Mutations in a minibinder against a DUF192 domain-containing protein

The binder covered a largely hydrophobic surface of a DUF192 domain-containing protein, formed mostly by loops rich in aromatic residues. Nothing was measured in the laboratory: all structures and outcomes were computed.

Target sequence: MAATDLKLVHVDSGKVLAATLESPRTFIGAGIGLMFRRSLPTGHGMLIDHCNGIHMLFMNFPIDAVFLDRLDRVKKVYRRLPPWYGAVWLVWGAAKVVELPAGSTEGIDLKPGEQLEFASAR

Starting binder, 69 residues: SPEENLLATMRLFLEELLDKVRSGRIPGAEAREIIRGMRRSYDASPLDSPRPLELFLDYIRRLEEAAAQ

Predicted complex (target, then binder):
Amino acid sequence: MAATDLKLVHVDSGKVLAATLESPRTFIGAGIGLMFRRSLPTGHGMLIDHCNGIHMLFMNFPIDAVFLDRLDRVKKVYRRLPPWYGAVWLVWGAAKVVELPAGSTEGIDLKPGEQLEFASAR
Amino acid sequence: SPEENLLATMRLFLEELLDKVRSGRIPGAEAREIIRGMRRSYDASPLDSPRPLELFLDYIRRLEEAAAQ
């Protein structure tokens, strides 16, 4: 895993969903994602490309999951997916997912079609 | 049941991982790093039922053996 120089912003509100995005460096790392971690720091997010479904297997903390299409528009948001038992089988039209600490999407109206931006954090 | 579904899904994932370590498709250095993460996750697990944790620990031990070869 490596931190990127990117943050995730909701365009219409200007609110920051993640100040620091992490991304897997390898194909195996992408398959593991947040598995086997104790936590995801507040303000961090995990970007997983080429992904339209997730499972919480081996996850020890709840997350918010934001699925995006190829144009970075919201397809669906899942809030507080439970550790171990949570799953999202298929989000039609999703090209990527951002996994965030549970609660990160609170107070932000992330309706389908809302535009997000992966912006330089520097 | 939710627990039986969890156990079945755990077995599928863990068997695939074990096969990859045994076959060398995951190189030993990478396997050892994954196993260290699994140990940390086992220690930090919020699960309070014994069967998923016992299954997890059993496979961690098997993976450690496989990675030591």
């Amino acid at each position: 895993m490596a931190a990127t120089d990117l943050k995730l912003v909701h365009v219409d509100s200007g609110k920051v969903l993640a100040a620091t995005l992490e991304s897997p460096r390898t194909f195996i790392g992408a398959g593991i994602g947040l598995m086997f971690r104790r936590s995801l720091p507040t303000g961090h997010g995990m970007l997983i490309d080429h992904c339209n479904g997730i499972h919480m297997l081996f996850m020890n903390f709840p997350i918010d999951a934001v699925f995006l299409d190829r144009l970075d528009r919201v397809k669906k948001v899942y809030r507080r997916l439970p550790p171990w038992y949570g799953a999202v089988w298929l989000v039609w039209g999703a090209a990527k997912v951002v996994e965030l600490p549970a609660g990160s999407t609170e107070g932000i109206d992330l309706k389908p079609g809302e535009q997000l931006e992966f912006a330089s954090a520097r | 049941s939710p627990e039986e579904n969890l156990l079945a899904t755990m077995r599928l994932f863990l068997e695939e991982l074990l096969d990859k370590v045994r076959s060398g498709r995951i190189p030993g250095a990478e396997a050892r790093e994954i196993i260290r993460g699994m140990r940390r996750s086992y220690d930090a697990s919020p699960l309070d039922s014994p069967r998923p944790l016992e299954l997890f620990l059993d496979y961690i031990r098997r993976l450690e053996e496989a990675a030591a070869q």

In the starting model, binder helix 1 lay against target M35, L57, F58, W84 and Y85, and helix 2 against target I32, F36 and N60. The following binder loop reached target N60, W84 and Y85, while helix 3 placed F56 against target F36, F58 and W84.

In trial 1, the predicted affinity conferred by L6D, F13Y, R40A and P46T trailed that of the starting design. The variant could not be placed reliably. Binder L6 had rested on target W84 and Y85, where aspartate would put a charge against aromatic rings. F13Y added a hydroxyl near target M35, L57 and F58, another possible cost.

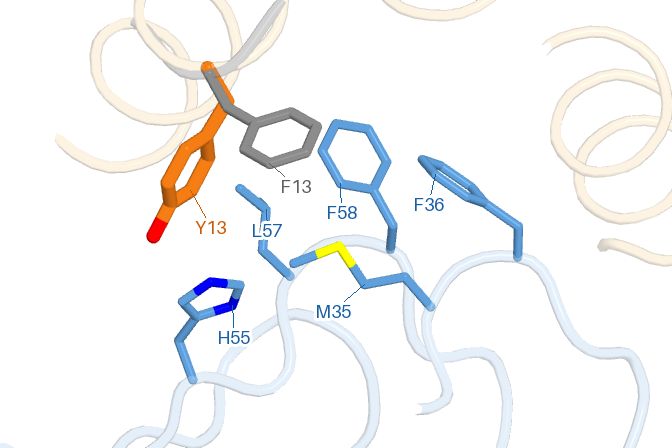
F13Y near target M35, L57 and F58, overlaid on the earlier pose, with the old side chain gray, the new one orange and target residues blue. Here and below, any dashes link polar atoms that lie close in one sampled model; the text goes by what most predictions agree on, which may be fewer bonds.

In trial 2, A44Q, S45T and P46L were expected to weaken the complex. No dependable binding mode emerged. Binder A44 and S45 had only grazed the target, but P46 had lain against target N60 and W84. Leucine is also hydrophobic, but may not have held the loop in shape as proline did.

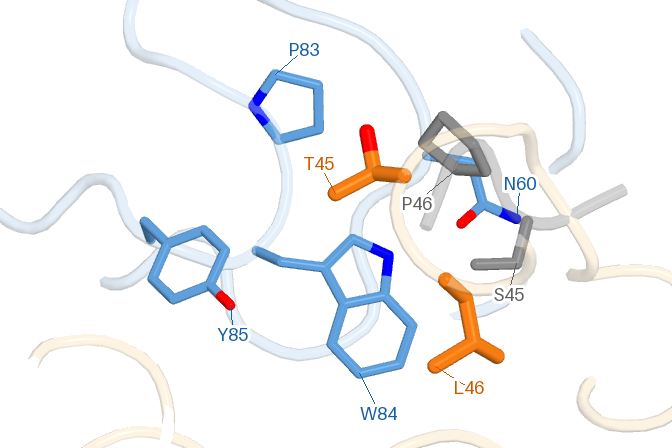
S45T and P46L near target N60 and W84, overlaid on the earlier pose.

Trial 3 introduced F13A, A44V, S45K and L47Q, and predicted binding declined. The binder's position became uncertain. Alanine removed the ring that had met target M35, L57 and F58, and glutamine made the loop contact with target W84 and Y85 polar. Either could have cost hydrophobic packing.

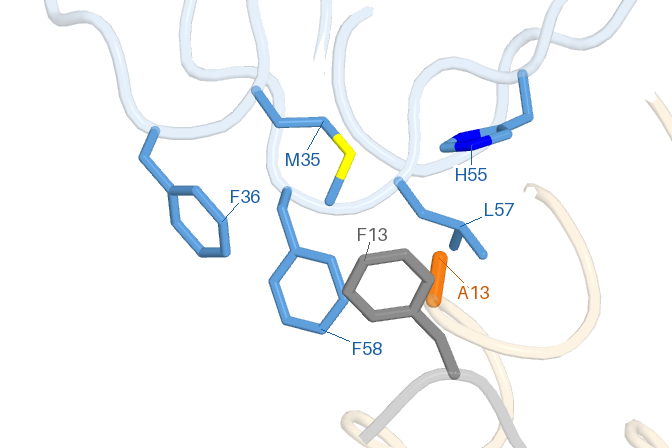
F13A with target M35, L57 and F58.

In trial 4, the E3N, L14P, I34V and P46E variant was predicted to bind less avidly than the starting design. Its placement was unreliable. Binder L14 had contacted target F58 from within helix 1, which proline would probably distort, and P46E brought a charge toward target W84.

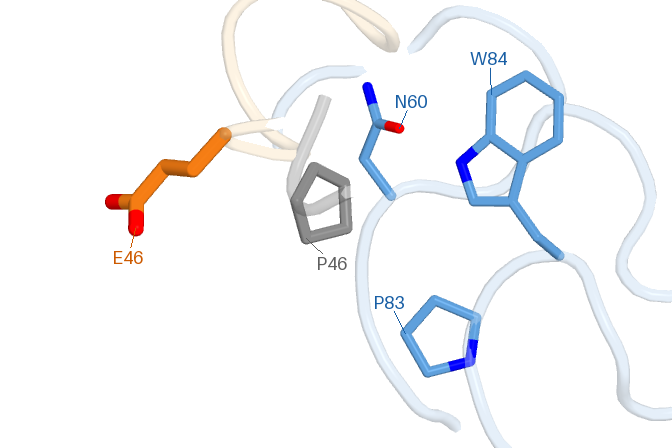
P46E near target N60, P83 and W84, overlaid on the earlier pose.

In trial 5, the P2G, E3D, L6P and F13Y variant was modelled as a weaker binder than the starting design. The model did not settle on a complex. Binder P2 and L6 had both covered target Y85. Glycine offers no side chain for this, and proline at position 6 may have disturbed the helix.

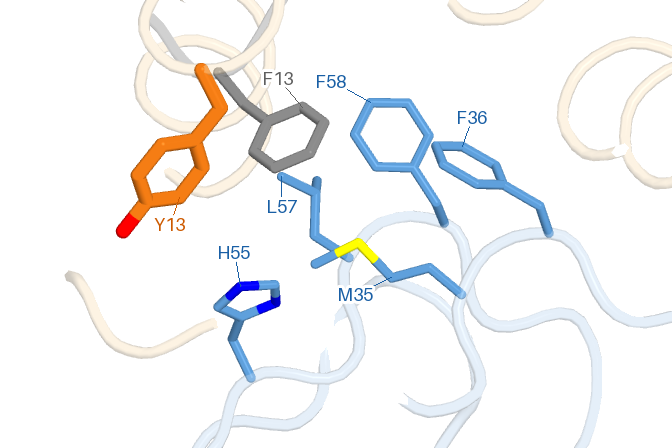
F13Y among target M35, F36, H55, L57 and F58, overlaid on the earlier pose.

Trial 6, with L6Q, A44V, L47Q and F56W, was classified computationally as affinity-reducing. Its arrangement on the target was uncertain. Glutamines replaced the leucines covering target W84 and Y85, presumably a poorer match for those rings, and tryptophan may have crowded target F36, F58 and W84.

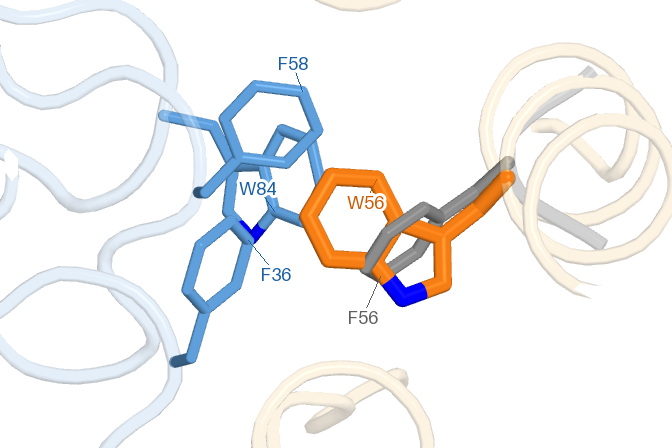
F56W near target F36, F58 and W84, overlaid on the earlier pose.

In trial 7, the predicted affinity conferred by N5L, E30Q, E33R and L47V far exceeded that of the starting design, making this the best design so far. Binder L5 brushed target W89, where asparagine had made no steady contact. Q30 sat more fully against target I28, perhaps helped by losing the charge, and V47 kept the hydrophobic contact with target W84 and Y85. Position 33 remained off the interface.

Unchanged binder residues also gained contacts: F13 reached target H55, M38 met target F58, and S41 formed a hydrogen bond to the target F58 backbone. Binder P2 eased off target Y85, and M10 off target F58 and W84. The gain could not be assigned to any one mutation, and all were carried forward.

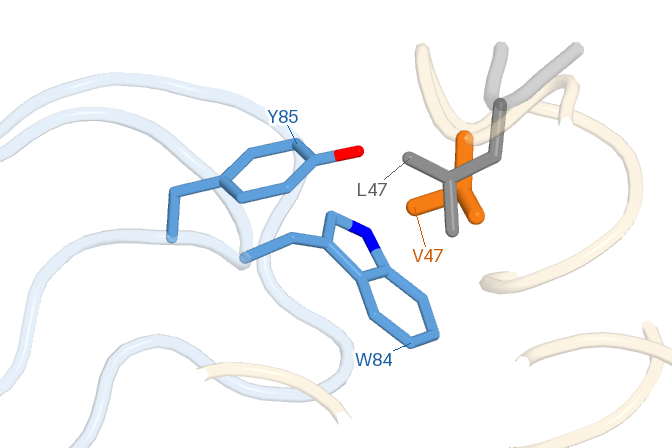
L47V with target W84 and Y85, the old binder overlaid on the new pose.

In trial 8, D19A, I34L and G37L were expected to strengthen the complex, and the variant became the best design so far. Binder G37 had scarcely reached target F36, whereas L37 packed against it. Position 34 withdrew from target I32 and only grazed F36, and position 19 made no steady contact. Binder S41 also settled against target F36, and P46 against target P83. Leucine suits both a helix and an aromatic neighbor, so G37L was a plausible but untested cause. All three mutations were kept.

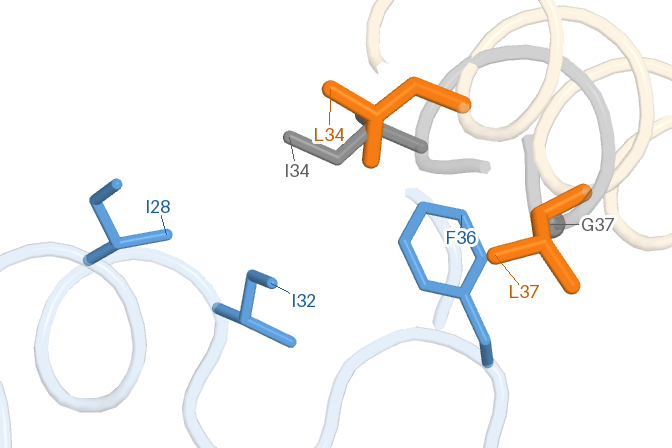
I34L and G37L with target I28, I32 and F36.

Trial 9 introduced L6P, M10V, Q30N and A44K, and predicted binding fell steeply from the best design so far. No reliable complex was obtained. Binder L6 had covered target W84 and Y85, and M10 had met target L57. Proline and the shorter, branched valine may have compromised both helix 1 and its packing.

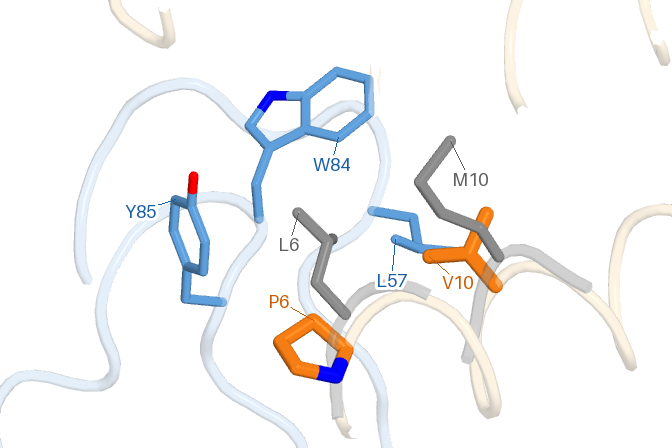
L6P and M10V near target L57, W84 and Y85, overlaid on the earlier pose.

In trial 10, the P2I, E3S and V47P variant was predicted to bind far less avidly than the best design so far. Its position was unresolved. Binder P2 and E3 had merely brushed target Y85, whereas V47 had packed against target W84 and Y85. A second proline directly after P46 may have bent the loop away.

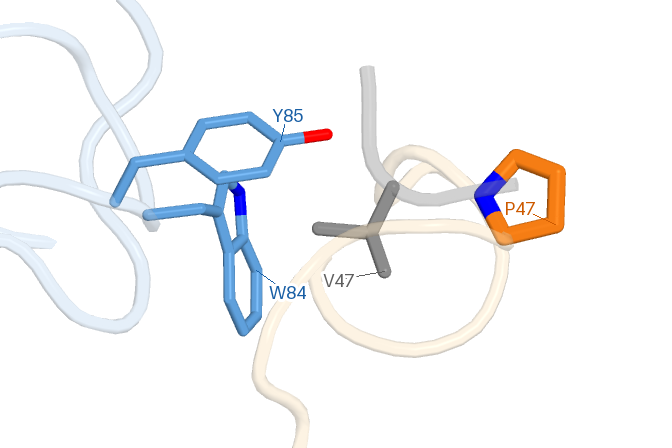
V47P with target W84 and Y85.

In trial 11, the L6Y, L12E and Q30S variant was modelled as a much weaker binder than the best design so far. Binder Y6 retained target W84 and Y85 and added L57, but binder T9 lost target L57 and P46 lost target P83. E12 gave up leucine's contact with target W89, and S30 no longer grazed target I28. The larger ring may have displaced its neighbors, and glutamate probably suited W89 poorly.

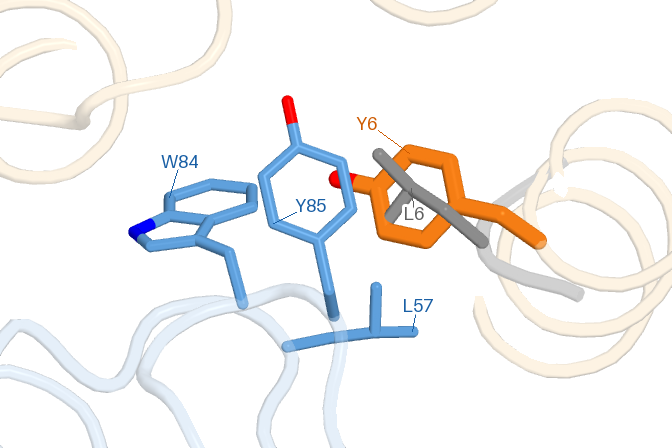
L6Y with target L57, W84 and Y85.

Trial 12, with L5Y, F13D and S45H, was classified computationally as strongly affinity-reducing. The binder could not be located with confidence. Binder F13 had lain among target M35, H55, L57 and F58, a mostly nonpolar setting likely to reject aspartate. Bulkier rings also replaced binder L5, by then against target A87 and W89, and S45, against target W84.

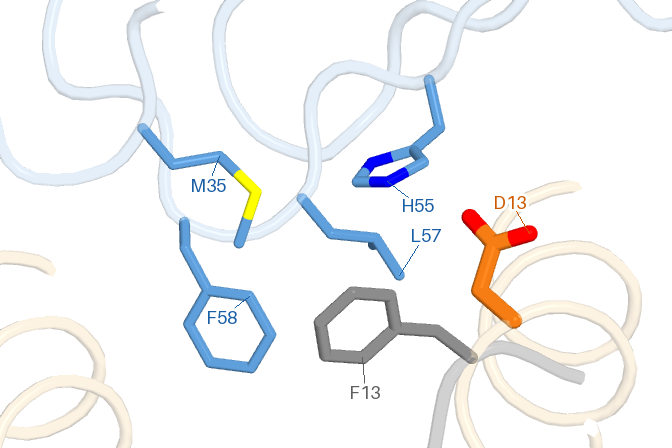
F13D with target M35, H55, L57 and F58.

In trial 13, the predicted affinity conferred by L5F, L12P and L37N fell far short of that of the best design so far. The modelled arrangement was unreliable. Binder L5 and L12 had both contacted target W89. Proline probably disrupted helix 1, while asparagine offered target F36 a polar group in place of leucine.

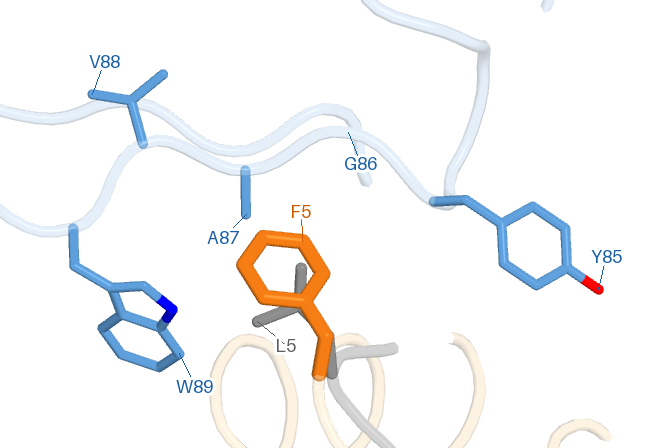
L5F near target A87 and W89, overlaid on the earlier pose.

In trial 14, E3T, L34P, M38E and P46M were expected to weaken the complex greatly. No trustworthy placement resulted. Proline may have broken helix 2, and glutamate put a charge where binder M38 had met target F36 and F58. P46M removed the rigid ring lying against target P83 and W84.

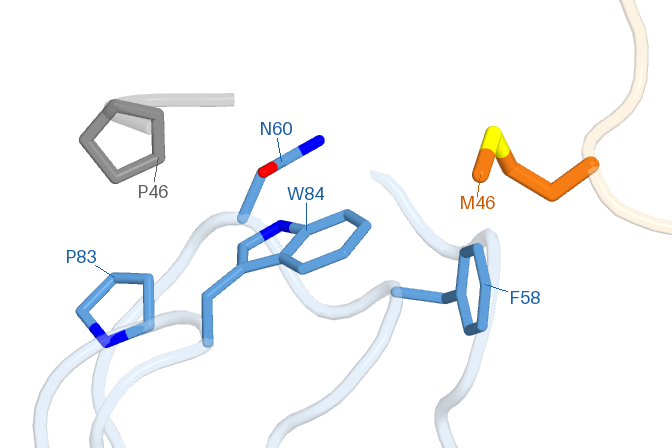
P46M near target P83 and W84, overlaid on the earlier pose.

Trial 15 introduced L5F, M10F, L12M and L37V, and predicted binding declined from the best design so far. Binder F10 added target F58 and W84 to its L57 contact, and both V37 and L34 packed against target F36. However, binder F5 kept target W89 but lost A87, M12 lost target W89, and F13 lost target H55. Helix 1 may have shifted to accommodate the larger rings.

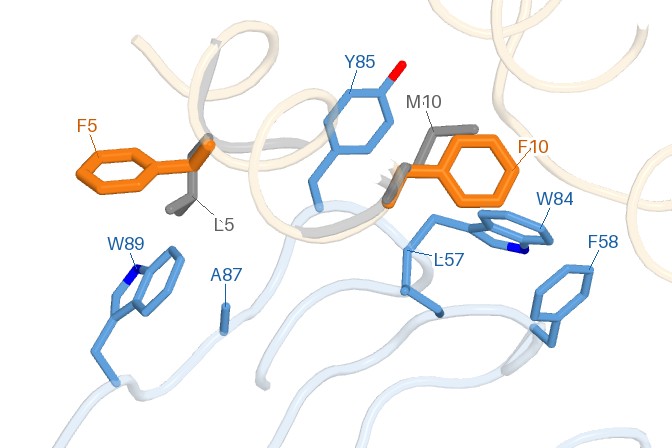
M10F and L5F with target L57, F58, W84, A87 and W89.

In trial 16, the L5M, M38R and F56M variant was predicted to bind far less avidly than the best design so far. Binder M5 lost target A87 and only grazed W89, and M56 barely reached target F58. Binder R38 kept target F58 but exchanged F36 for M35. Binder F13 also lost target H55, and S41 lost target F36. These flexible side chains apparently fitted the aromatic surface less closely.

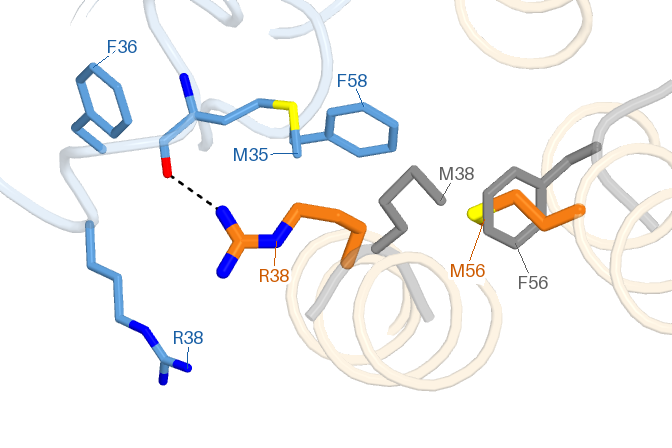
M38R and F56M with target M35, F36 and F58.

In trial 17, the A8V, A44K and V47A variant was modelled as a much weaker binder than the best design so far. Binder position 8 lost its light touch on target W89, and K44, like alanine, only grazed target N60. A47 lost target W84 and Y85, probably because it was too short. New contacts from binder P2, M10 and P46, with target Y85, W84 and N60 respectively, did not compensate.

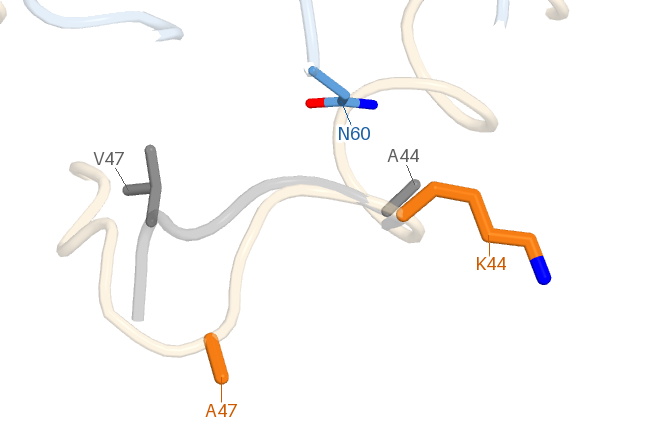
V47A and A44K with target N60, the old binder overlaid on the new pose.

Trial 18, with L6F, S41L and F56L, was classified computationally as strongly affinity-reducing. The complex could not be modelled reliably. Binder S41 had fitted against target F36 and F58 and formed hydrogen bonds with the F58 backbone and N60. Leucine lacks the hydroxyl and may have been too large. The other mutations enlarged the side chain facing target W84 and Y85 and removed a ring from target F58.

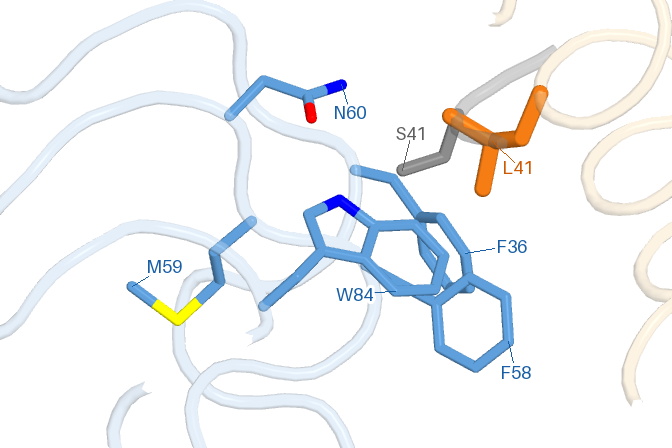
S41L near target F36, F58 and N60, overlaid on the earlier pose.

The best design overall came from trial 8 and carried N5L, D19A, E30Q, E33R, I34L, G37L and L47V. Its interface was modelled with confidence, and its predicted binding far exceeded that of the start.

Final binder: SPEELLLATMRLFLEELLAKVRSGRIPGAQARRLIRLMRRSYDASPVDSPRPLELFLDYIRRLEEAAAQ

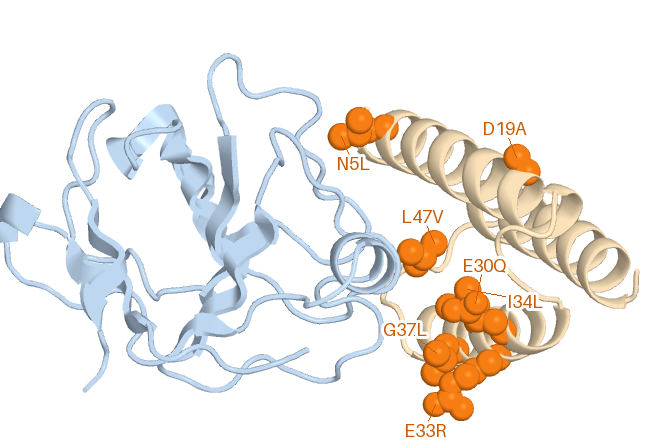
The final complex, with the target pale blue, the binder pale orange and side chains differing from the start as orange spheres.

The predictions favored closely fitted, mostly hydrophobic side chains, although every trial combined mutations, so individual preferences remained inferences. On binder helix 1, they favored leucines at 5 and 12 for target W89 and at 6 for target W84 and Y85, with T9 and M10 against target L57 and F13 among target M35, H55, L57 and F58. On helix 2, they favored L37 and M38 over target F36, the small hydrogen-bonding S41 beside target F58 and N60, and Y42 against target W84. In the binder loop, S45, the rigid P46 and a medium-sized aliphatic residue such as V47 covered target P83, W84 and Y85, while F56 of helix 3 met target F58. The predictions argued against prolines within helices, charged or polar replacements for hydrophobic contacts, trimming F13 or V47 to alanine, and larger rings at positions 5, 6 and 10.